Side-chain swaps in a nanobody against a DUF86 domain-containing protein

The target is a DUF86 domain-containing protein from Methanosarcinales: MRNDITYVRHILDCIDNIQNFVNGRTYSDFQSDLMLQSAVLHQFMILGEAAGQISKKFRDEHPSIRWKLMIGMRNKPIHHYFGVDLDEVWKTVHDDLPELELLFEKEGLK

The starting nanobody, numbered sequentially along its chain, is: DVQLQASGGGSVQAGGSLRLSCVASQNIFEDMVTGWYRQVPGSQRERVALIGGEGTNYAGSVEGRFTISRDNAKNSIYLQMNNLKPEDSAVYYCRARGDGDYWGQGTQVTVSS

The two are predicted to dock like this:
């Protein structure tokens, strides 16, 4: 049984996890901490997979939500130039995720 | 065809205050996640403050000192910046994001020690 709201909850949980992981950390910390990088990227993968499971009907009802951004998070940073683009990951974490969380709130989904 | 106009920048001494304004040419702020970003030359643009429905989000470096607000009747958002520090010096940009993505033309804030 599929439940789009359940996948939205998974997405929001991933955002919260990532924000907790990077709380109090600088970009320099992130660059030098492989465990932190792995934890963040794992949440990107879960978040992107959950977004990919959301029905087209649900996505069409919420066009302001950046579904393509989230779905792309699964693979994009890992395969760039045979490595992870840490600048792009860090920018997504600090710019896109807070915006996305507020977009979910505006849609009554948070 | 949607235009955002940022204003209110200027020069102040450390510890001072400024209030930034961003006016939209259409009634868009109520329906979008909106807010302020800033950029120091040679660095990437960074989030300062966002406002959504009723929620707000602040960068850690400005929390407690800056307050974002929205006036839907005037198609405007504001950033009240208190206890300014030299590291707050930057060009500040307003942005509205939702079913579109709109940026203002930045306003310079300079904080001298």
């Amino acid at each position: 049984m599929r439940n789009d709201i359940t996948y939205v909850r998974h997405i929001l949980d991933c955002i919260d996890n990532i924000q907790n992981f990077v709380n109090g950390r600088t970009y320099s910390d992130f660059q030098s901490d492989l465990m932190l990088q792995s934890a963040v990227l794992h949440q990107f993968m879960i978040l992107g997979e959950a977004a990919g499971q959301i029905s087209k009907k649900f996505r069409d009802e919420h066009p302001s939500i950046r579904w393509k951004l989230m779905i792309g998070m699964r693979n994009k940073p890992i395969h760039h130039y045979f490595g992870v683009d840490l600048d792009e990951v860090w920018k997504t974490v600090h710019d896109d995720l807070p915006e996305l969380e507020l977009l979910f709130e505006k849609e009554g989904l948070k | 065809d949607v235009q955002l106009q940022a204003s209110g920048g200027g020069s102040v001494q450390a510890g001072g205050s400024l209030r930034l304004s961003c006016v939209a040419s259409q009634n868009i702020f109520e329906d979008m996640v909106t807010g302020w970003y800033r950029q120091v030359p040679g660095s990437q643009r960074e989030r300062v403050a966002l406002i959504g429905g009723e929620g707000t989000n602040y960068a850690g470096s400005v929390e407690g000192r800056f307050t974002i607000s929205r006036d839907n009747a005037k198609n405007s958002i504001y950033l009240q910046m208190n206890n300014l520090k030299p590291e707050d010096s930057a060009v500040y940009y307003c942005r509205a994001r939702g079913d579109g993505d709109y940026w203002g033309q930045g306003t310079q804030v300079t904080v001298s020690s």

All structures and effects described here come from computational prediction, and none rests on a binding measurement.

1. The first mutant combines Leu50Phe and Gly55Tyr, both in CDR2, and predicted affinity decreases sharply. In the starting design, binder Leu50 rests against target Pro98, Glu99 and Leu102, while the backbone of Gly55 hydrogen-bonds to target Glu105. The mutant cannot be placed reliably on the target. Aromatic rings may crowd this close approach, but the effects of the two swaps cannot be separated.

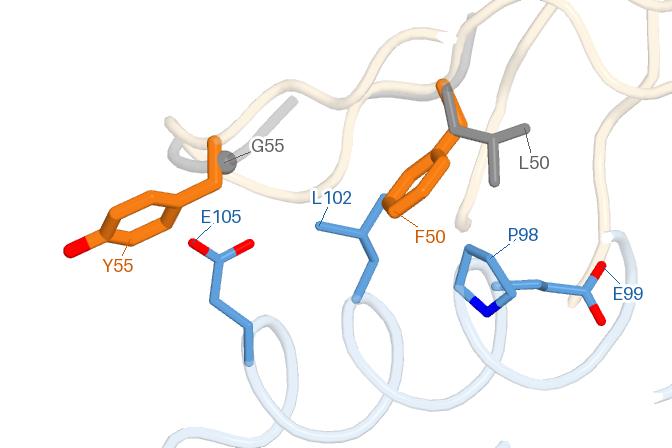
Leu50Phe and Gly55Tyr overlaid on the earlier pose, with old side chains in gray, new ones in orange, and target Pro98, Glu99, Leu102 and Glu105 in blue. In every panel, a dashed line is a polar contact in that particular model; the description keeps to bonds found in a majority of the models.

2. Val33Lys in CDR1, together with Glu54Asp in CDR2, gives a large decrease in predicted affinity. Binder Val33 lies against target Glu99, Leu102 and Leu103, whereas Glu54 only grazes target Glu105. No dependable binding arrangement emerges for the mutant. The likelier cause is the lysine, which brings a charge to a largely hydrophobic spot, although it is not tested alone.

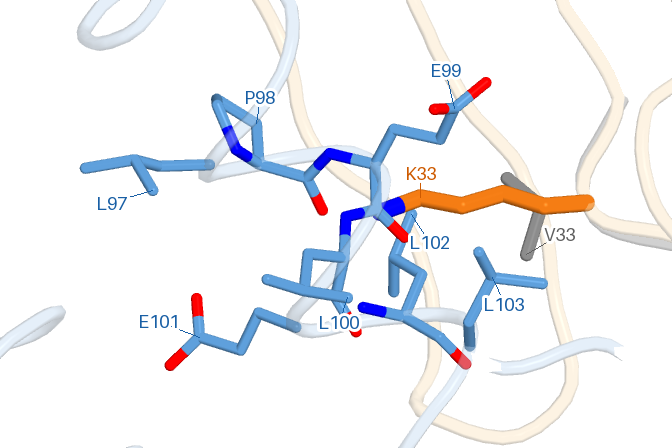
Val33Lys overlaid on the earlier pose, near target Glu99, Leu102 and Leu103.

3. With Leu50Ser and Glu54Thr in CDR2, predicted affinity decreases steeply. The model cannot settle on a position for the binder. A small, polar serine would probably leave bare much of the surface that Leu50 covers on target Pro98, Glu99 and Leu102. Binder Glu54 has little contact to lose, but its swap may still contribute.

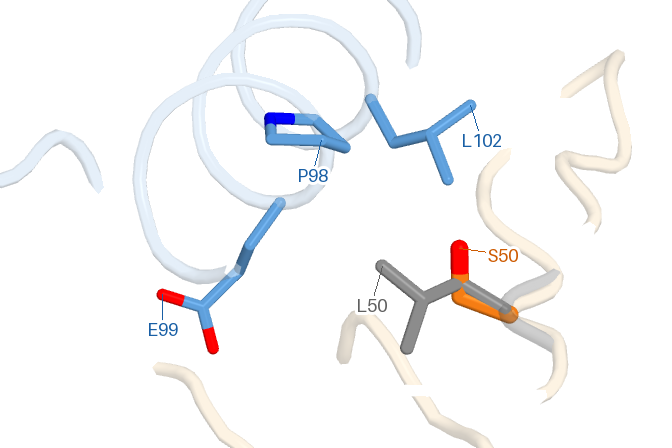
Leu50Ser overlaid on the earlier pose, beside target Pro98, Glu99 and Leu102.

4. Pairing Leu50Phe with Arg95Gln in CDR3 decreases predicted affinity greatly. Binder Arg95 makes only marginal contact with target Glu99, though its positive charge suits that acidic neighbor. The mutant removes this charge while enlarging the side chain over target Pro98 and Leu102, and its placement is too uncertain to show which matters more. The starting nanobody remains the best design so far.

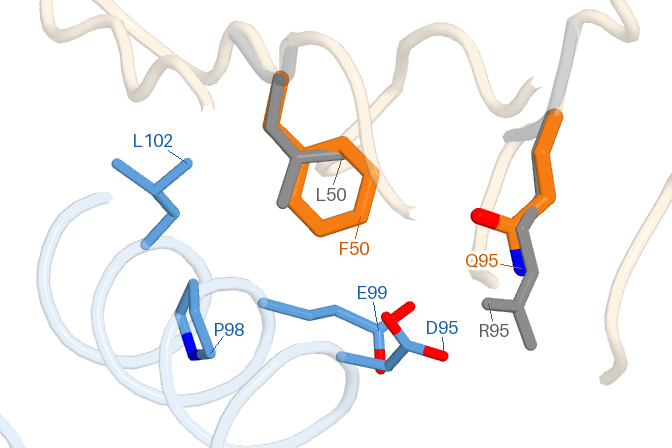
Leu50Phe and Arg95Gln overlaid on the earlier pose, with target Asp95, Pro98, Glu99 and Leu102.

5. The next mutant carries Val33Ile in CDR1 and Arg97Lys in CDR3, and predicted affinity increases. Binder Ile33 keeps valine's contacts with target Leu102 and Leu103 and reaches Lys106 in place of Glu99. Binder Arg97 lay against both target Arg66 and Glu99. Lys97 forms a salt bridge with Glu99 and no longer presses against Arg66, though it stays near that like charge. Binder Asn57 also gains a hydrogen bond to the backbone of target Pro98. Fuller hydrophobic contact and better charge pairing could each help. Both swaps are carried forward in the best design so far.

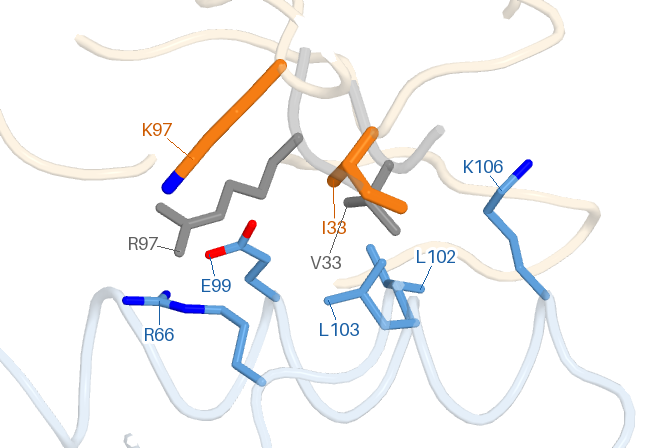
Val33Ile and Arg97Lys with target Arg66, Glu99, Leu102, Leu103 and Lys106.

6. Gly52Ala in CDR2 decreases predicted affinity. The glycine only skims target Leu102, Glu105 and Lys106, and the added methyl group settles on Leu102. Binder Asn57 also meets Leu102, while Ile33 shifts from it to Glu99. Meanwhile, the backbones of binder Gly53 and Glu54 lose their hydrogen bonds to target Glu105. A methyl group seems to add too little contact to pay for that loss.

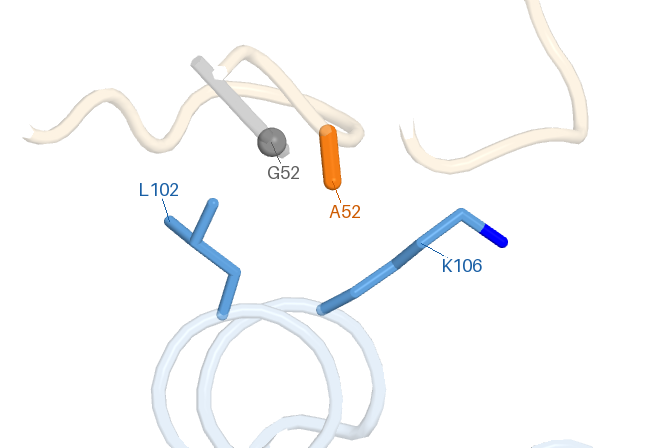
Gly52Ala beside target Leu102 and Lys106.

7. Predicted affinity decreases with Gly55Asn in CDR2. The asparagine lies against target Glu105, but the backbone hydrogen bonds to that residue from binder positions 53, 54 and 55 disappear. A new bond from the backbone of binder Asp31 to target Lys106 evidently does not compensate. Glycine can adopt backbone angles that are difficult for most residues, and this turn may depend on that freedom.

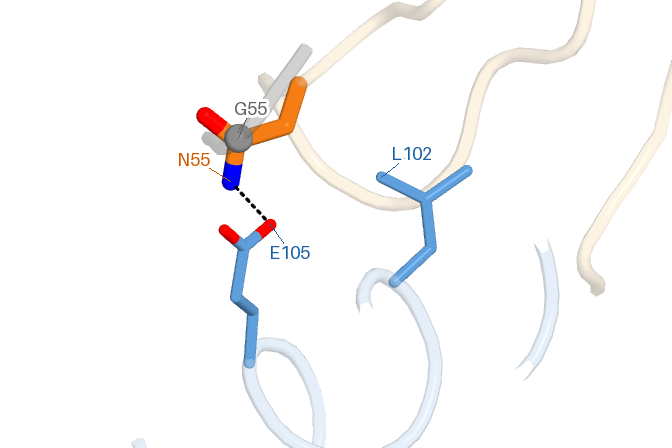
Gly55Asn beside target Leu102 and Glu105.

8. When CDR2 receives Asn57Ser, predicted affinity decreases. Binder Asn57 sits against target Pro98 and hydrogen-bonds to its backbone, whereas serine only brushes Pro98 and Leu102. Binder Lys97 also loses its close fit against target Glu99. Serine can form hydrogen bonds too, but it is probably too short to make this one.

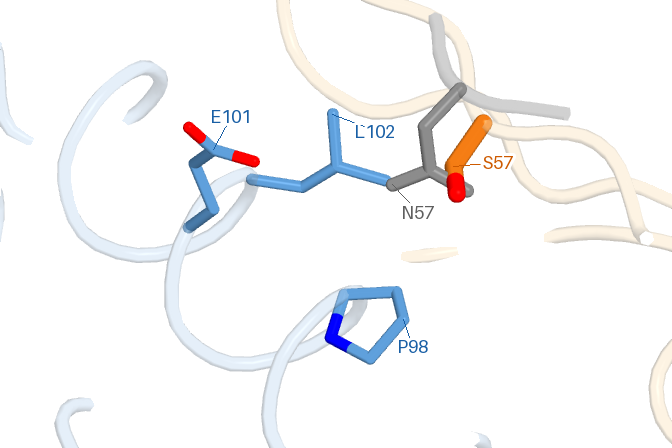
Asn57Ser with target Pro98, Glu101 and Leu102.

9. Gly52Leu in CDR2 increases predicted affinity. Where glycine made only glancing contact, leucine spreads across target Leu102, Leu103 and Lys106. As with alanine, binder Ile33 moves from Leu102 to Glu99, and Gly53 and Glu54 give up their backbone hydrogen bonds to target Glu105. The two mutants thus appear to pay a similar price, but only leucine buries enough hydrophobic surface to outweigh it. Leu52 joins Ile33 and Lys97 in the best design so far.

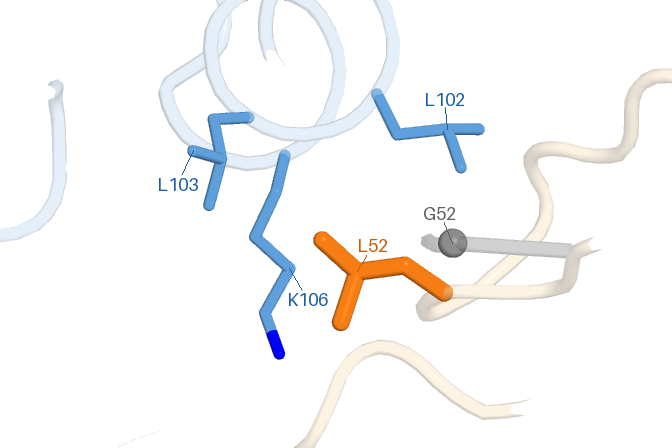
Gly52Leu with target Leu102, Leu103 and Lys106.

10. Combining Asp31Gln in CDR1 with Leu50Pro in CDR2 brings a large decrease in predicted affinity. Binder Asp31 lightly touches target Lys106, while glutamine makes no lasting contact. Proline still meets target Leu102, as Leu50 does, but the surroundings change. Binder Tyr37 hydrogen-bonds to target Glu99, binder Asn57 bonds to Glu101 and leans on Pro98, and binder Lys97 loses its close fit against Glu99. These contacts do not readily explain so large a loss. Backbone strain from proline and removal of a negative charge near Lys106 are both possible causes.

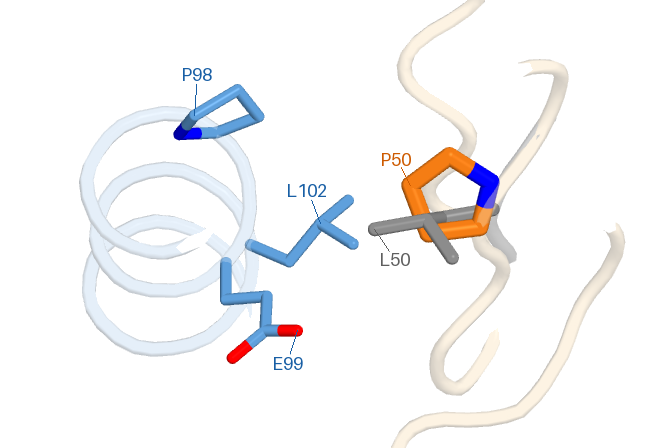
Leu50Pro with target Pro98, Glu99 and Leu102.

11. Thr56Trp in CDR2 leaves predicted affinity essentially unchanged. Threonine and tryptophan alike make only faint contact with target Leu102, which suggests that this side chain points mostly away from the interface. Added bulk offers little if it does not reach the target, and the best design so far keeps Thr56.

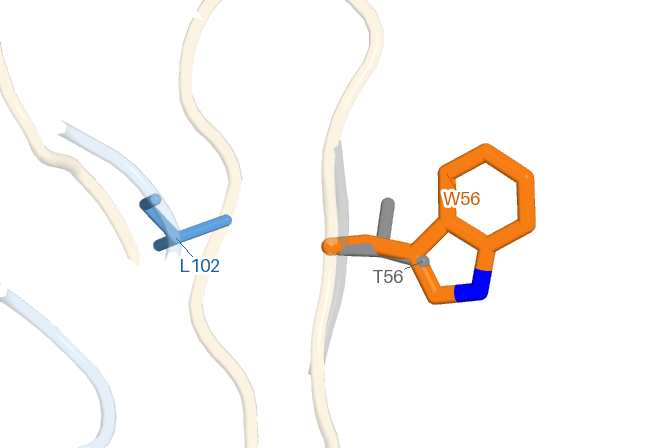
Thr56Trp near target Leu102.

12. Ile33Val in CDR1 accompanies Asn57Ser in CDR2, and predicted affinity decreases. Valine retains isoleucine's contacts with target Glu99 and Leu103, while serine again fails to make the hydrogen bond to the backbone of target Pro98. Since Asn57Ser is unfavorable alone in mutant 8, it could account for this result, leaving the value of isoleucine over valine unresolved.

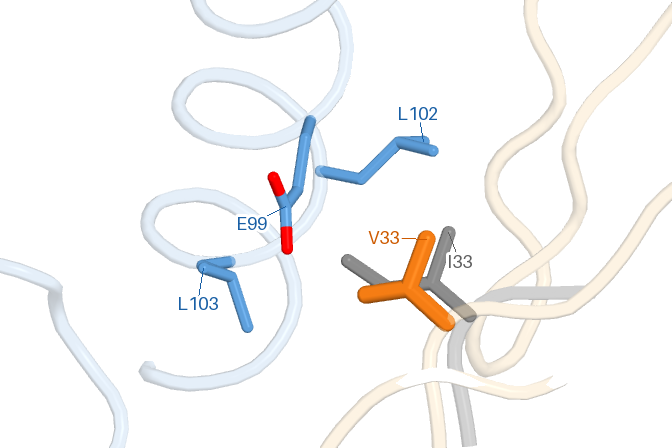
Ile33Val with target Glu99, Leu102 and Leu103.

13. For Lys97Tyr in CDR3, predicted affinity decreases. Tyrosine still lies against target Glu99 and hydrogen-bonds to it, and the like-charge encounter with target Arg66 is gone. The salt bridge to Glu99 is gone as well, however. The ion pair appears to be worth more than relief from the nearby repulsion.

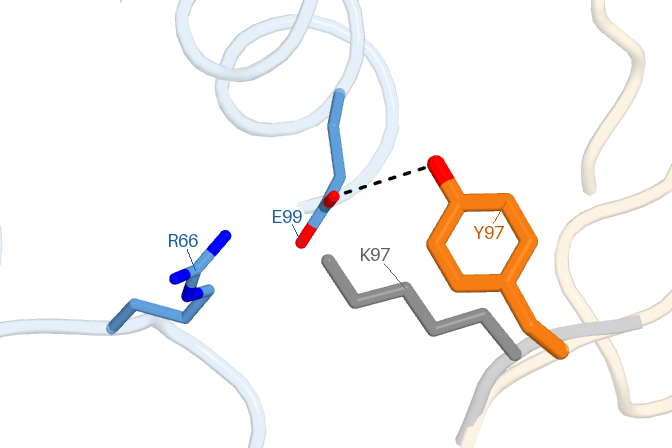
Lys97Tyr with target Arg66 and Glu99.

14. Gly55Asp in CDR2 and Arg95Leu in CDR3 together decrease predicted affinity markedly. Binder Gly55 by now only skirts target Leu102 and Glu105, and aspartate puts a negative charge directly against the latter. Binder Arg95 forms a salt bridge with target Glu99 in the best design so far, whereas leucine finds no steady partner. Binder Tyr37 gains contact and a hydrogen bond with target Asp95, and binder Lys97 is no longer close to target Arg66, but these changes are not enough. Both swaps make the binder less positive opposite an acidic surface, so both plausibly contribute.

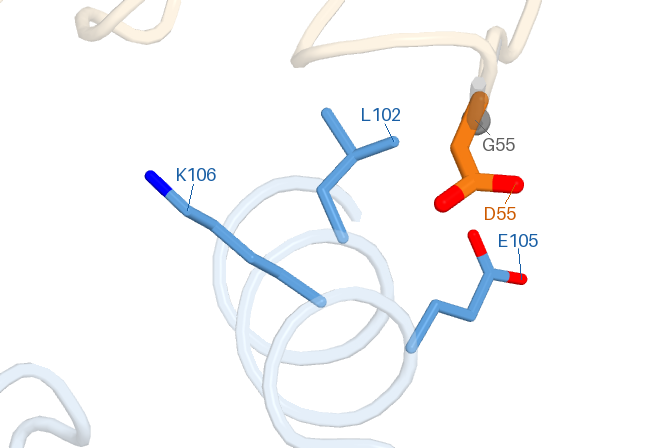
Gly55Asp with target Leu102, Glu105 and Lys106.

15. A mutant with Ile33Tyr in CDR1 and Lys97Arg in CDR3 shows a steep decrease in predicted affinity. Beforehand, binder Ile33 fits against target Glu99 and Leu103, and Lys97 pairs with Glu99. Afterward, no trustworthy complex is obtained. Because the starting design accommodates Arg97, suspicion falls mainly on the tyrosine, whose ring may be too large for the space beside binder Leu52.

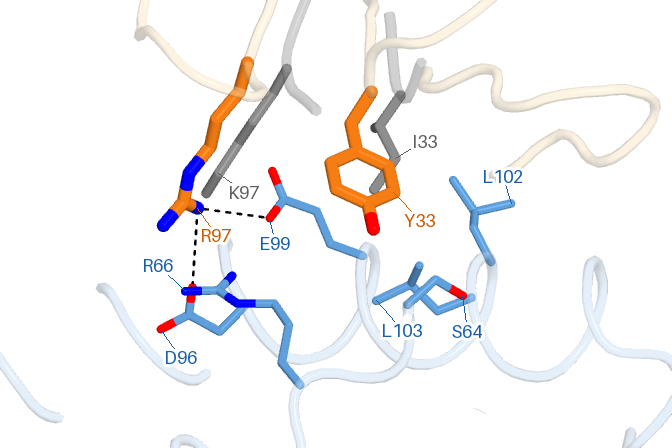
Ile33Tyr and Lys97Arg with target Arg66, Glu99, Leu102 and Leu103.

16. Made on its own, Leu50Phe in CDR2 decreases predicted affinity. At this stage binder Leu50 rests on target Leu102, and the ring extends the contact to Pro98 and Glu99. Binder Lys97, however, loses its close fit against Glu99. The phenylalanine may be intruding on its neighbor's interaction, so that touching more of the target gives a poorer fit overall. This effect could also contribute in mutants 1 and 4.

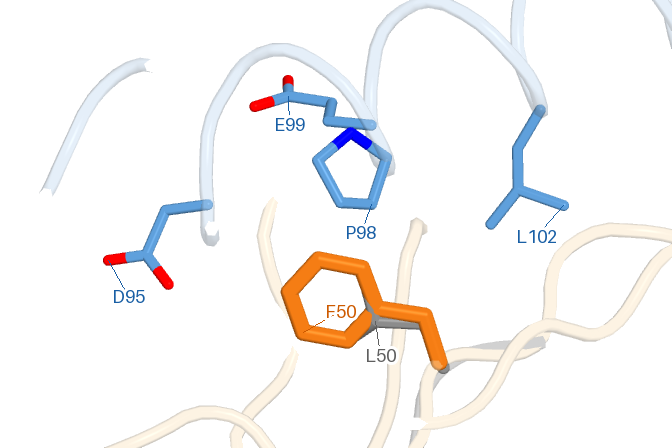
Leu50Phe with target Asp95, Pro98, Glu99 and Leu102.

17. With Leu52Ile and Thr56Asp, both in CDR2, predicted affinity decreases greatly. Binder Leu52 covers target Leu102, Leu103 and Lys106, and Thr56 is only at the edge of Leu102, but the mutant has no well-defined position on the target. Isoleucine branches closer to the backbone than leucine and may not fit the same space. Aspartate adds negative charge near an acidic helix, a risk that the neutral Trp56 does not test. Either swap could be responsible.

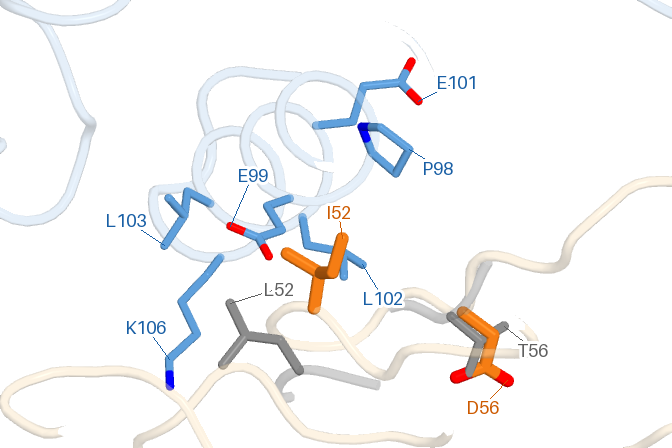
Leu52Ile and Thr56Asp overlaid on the earlier pose, with target Glu101, Leu102, Leu103 and Lys106.

The best design overall is mutant 9, which carries Val33Ile, Gly52Leu and Arg97Lys. Its interface is modelled with confidence, and its predicted affinity is far higher than that of the starting nanobody.

Its sequence is: DVQLQASGGGSVQAGGSLRLSCVASQNIFEDMITGWYRQVPGSQRERVALILGEGTNYAGSVEGRFTISRDNAKNSIYLQMNNLKPEDSAVYYCRAKGDGDYWGQGTQVTVSS

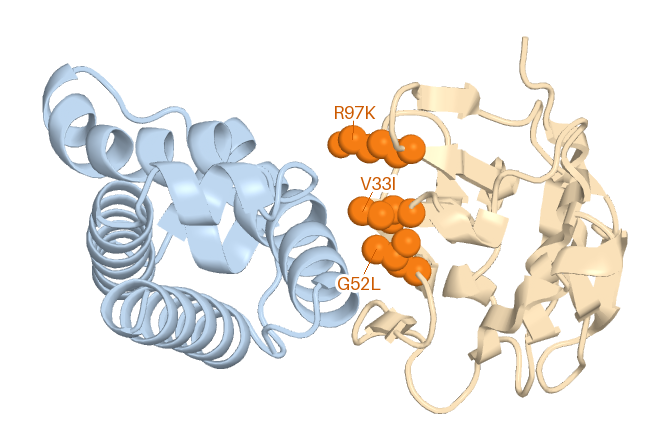
The whole final complex, with the target in pale blue, the binder in pale orange, and the side chains that differ from the start as orange spheres.

On this target, the predictions favor aliphatic side chains over the helical patch formed by Leu102, Leu103 and Lys106. Leucine at binder position 52 spans the patch, leucine at 50 covers Leu102, and isoleucine at 33 meets Leu103 and Glu99, where valine makes similar contacts. Around the patch, the favored partners are polar. Binder Arg95 and Lys97 form salt bridges with target Glu99, while Asn57 hydrogen-bonds to the backbone of target Pro98. Framework Arg47, which is never varied, lies against Pro98 and bonds to the backbone of target His94.

The predictions also favor keeping glycine at binder position 55, and they disfavor alanine at 52, phenylalanine at 50, serine at 57 and tyrosine at 97. Evidence from paired swaps is less certain, but it argues against lysine or tyrosine at 33, serine or proline at 50, loss of the positive charge at 95, and aspartate at 55 or 56. The backbone hydrogen bonds from CDR2 to target Glu105 appear expendable, provided that enough well-fitted hydrophobic contact takes their place.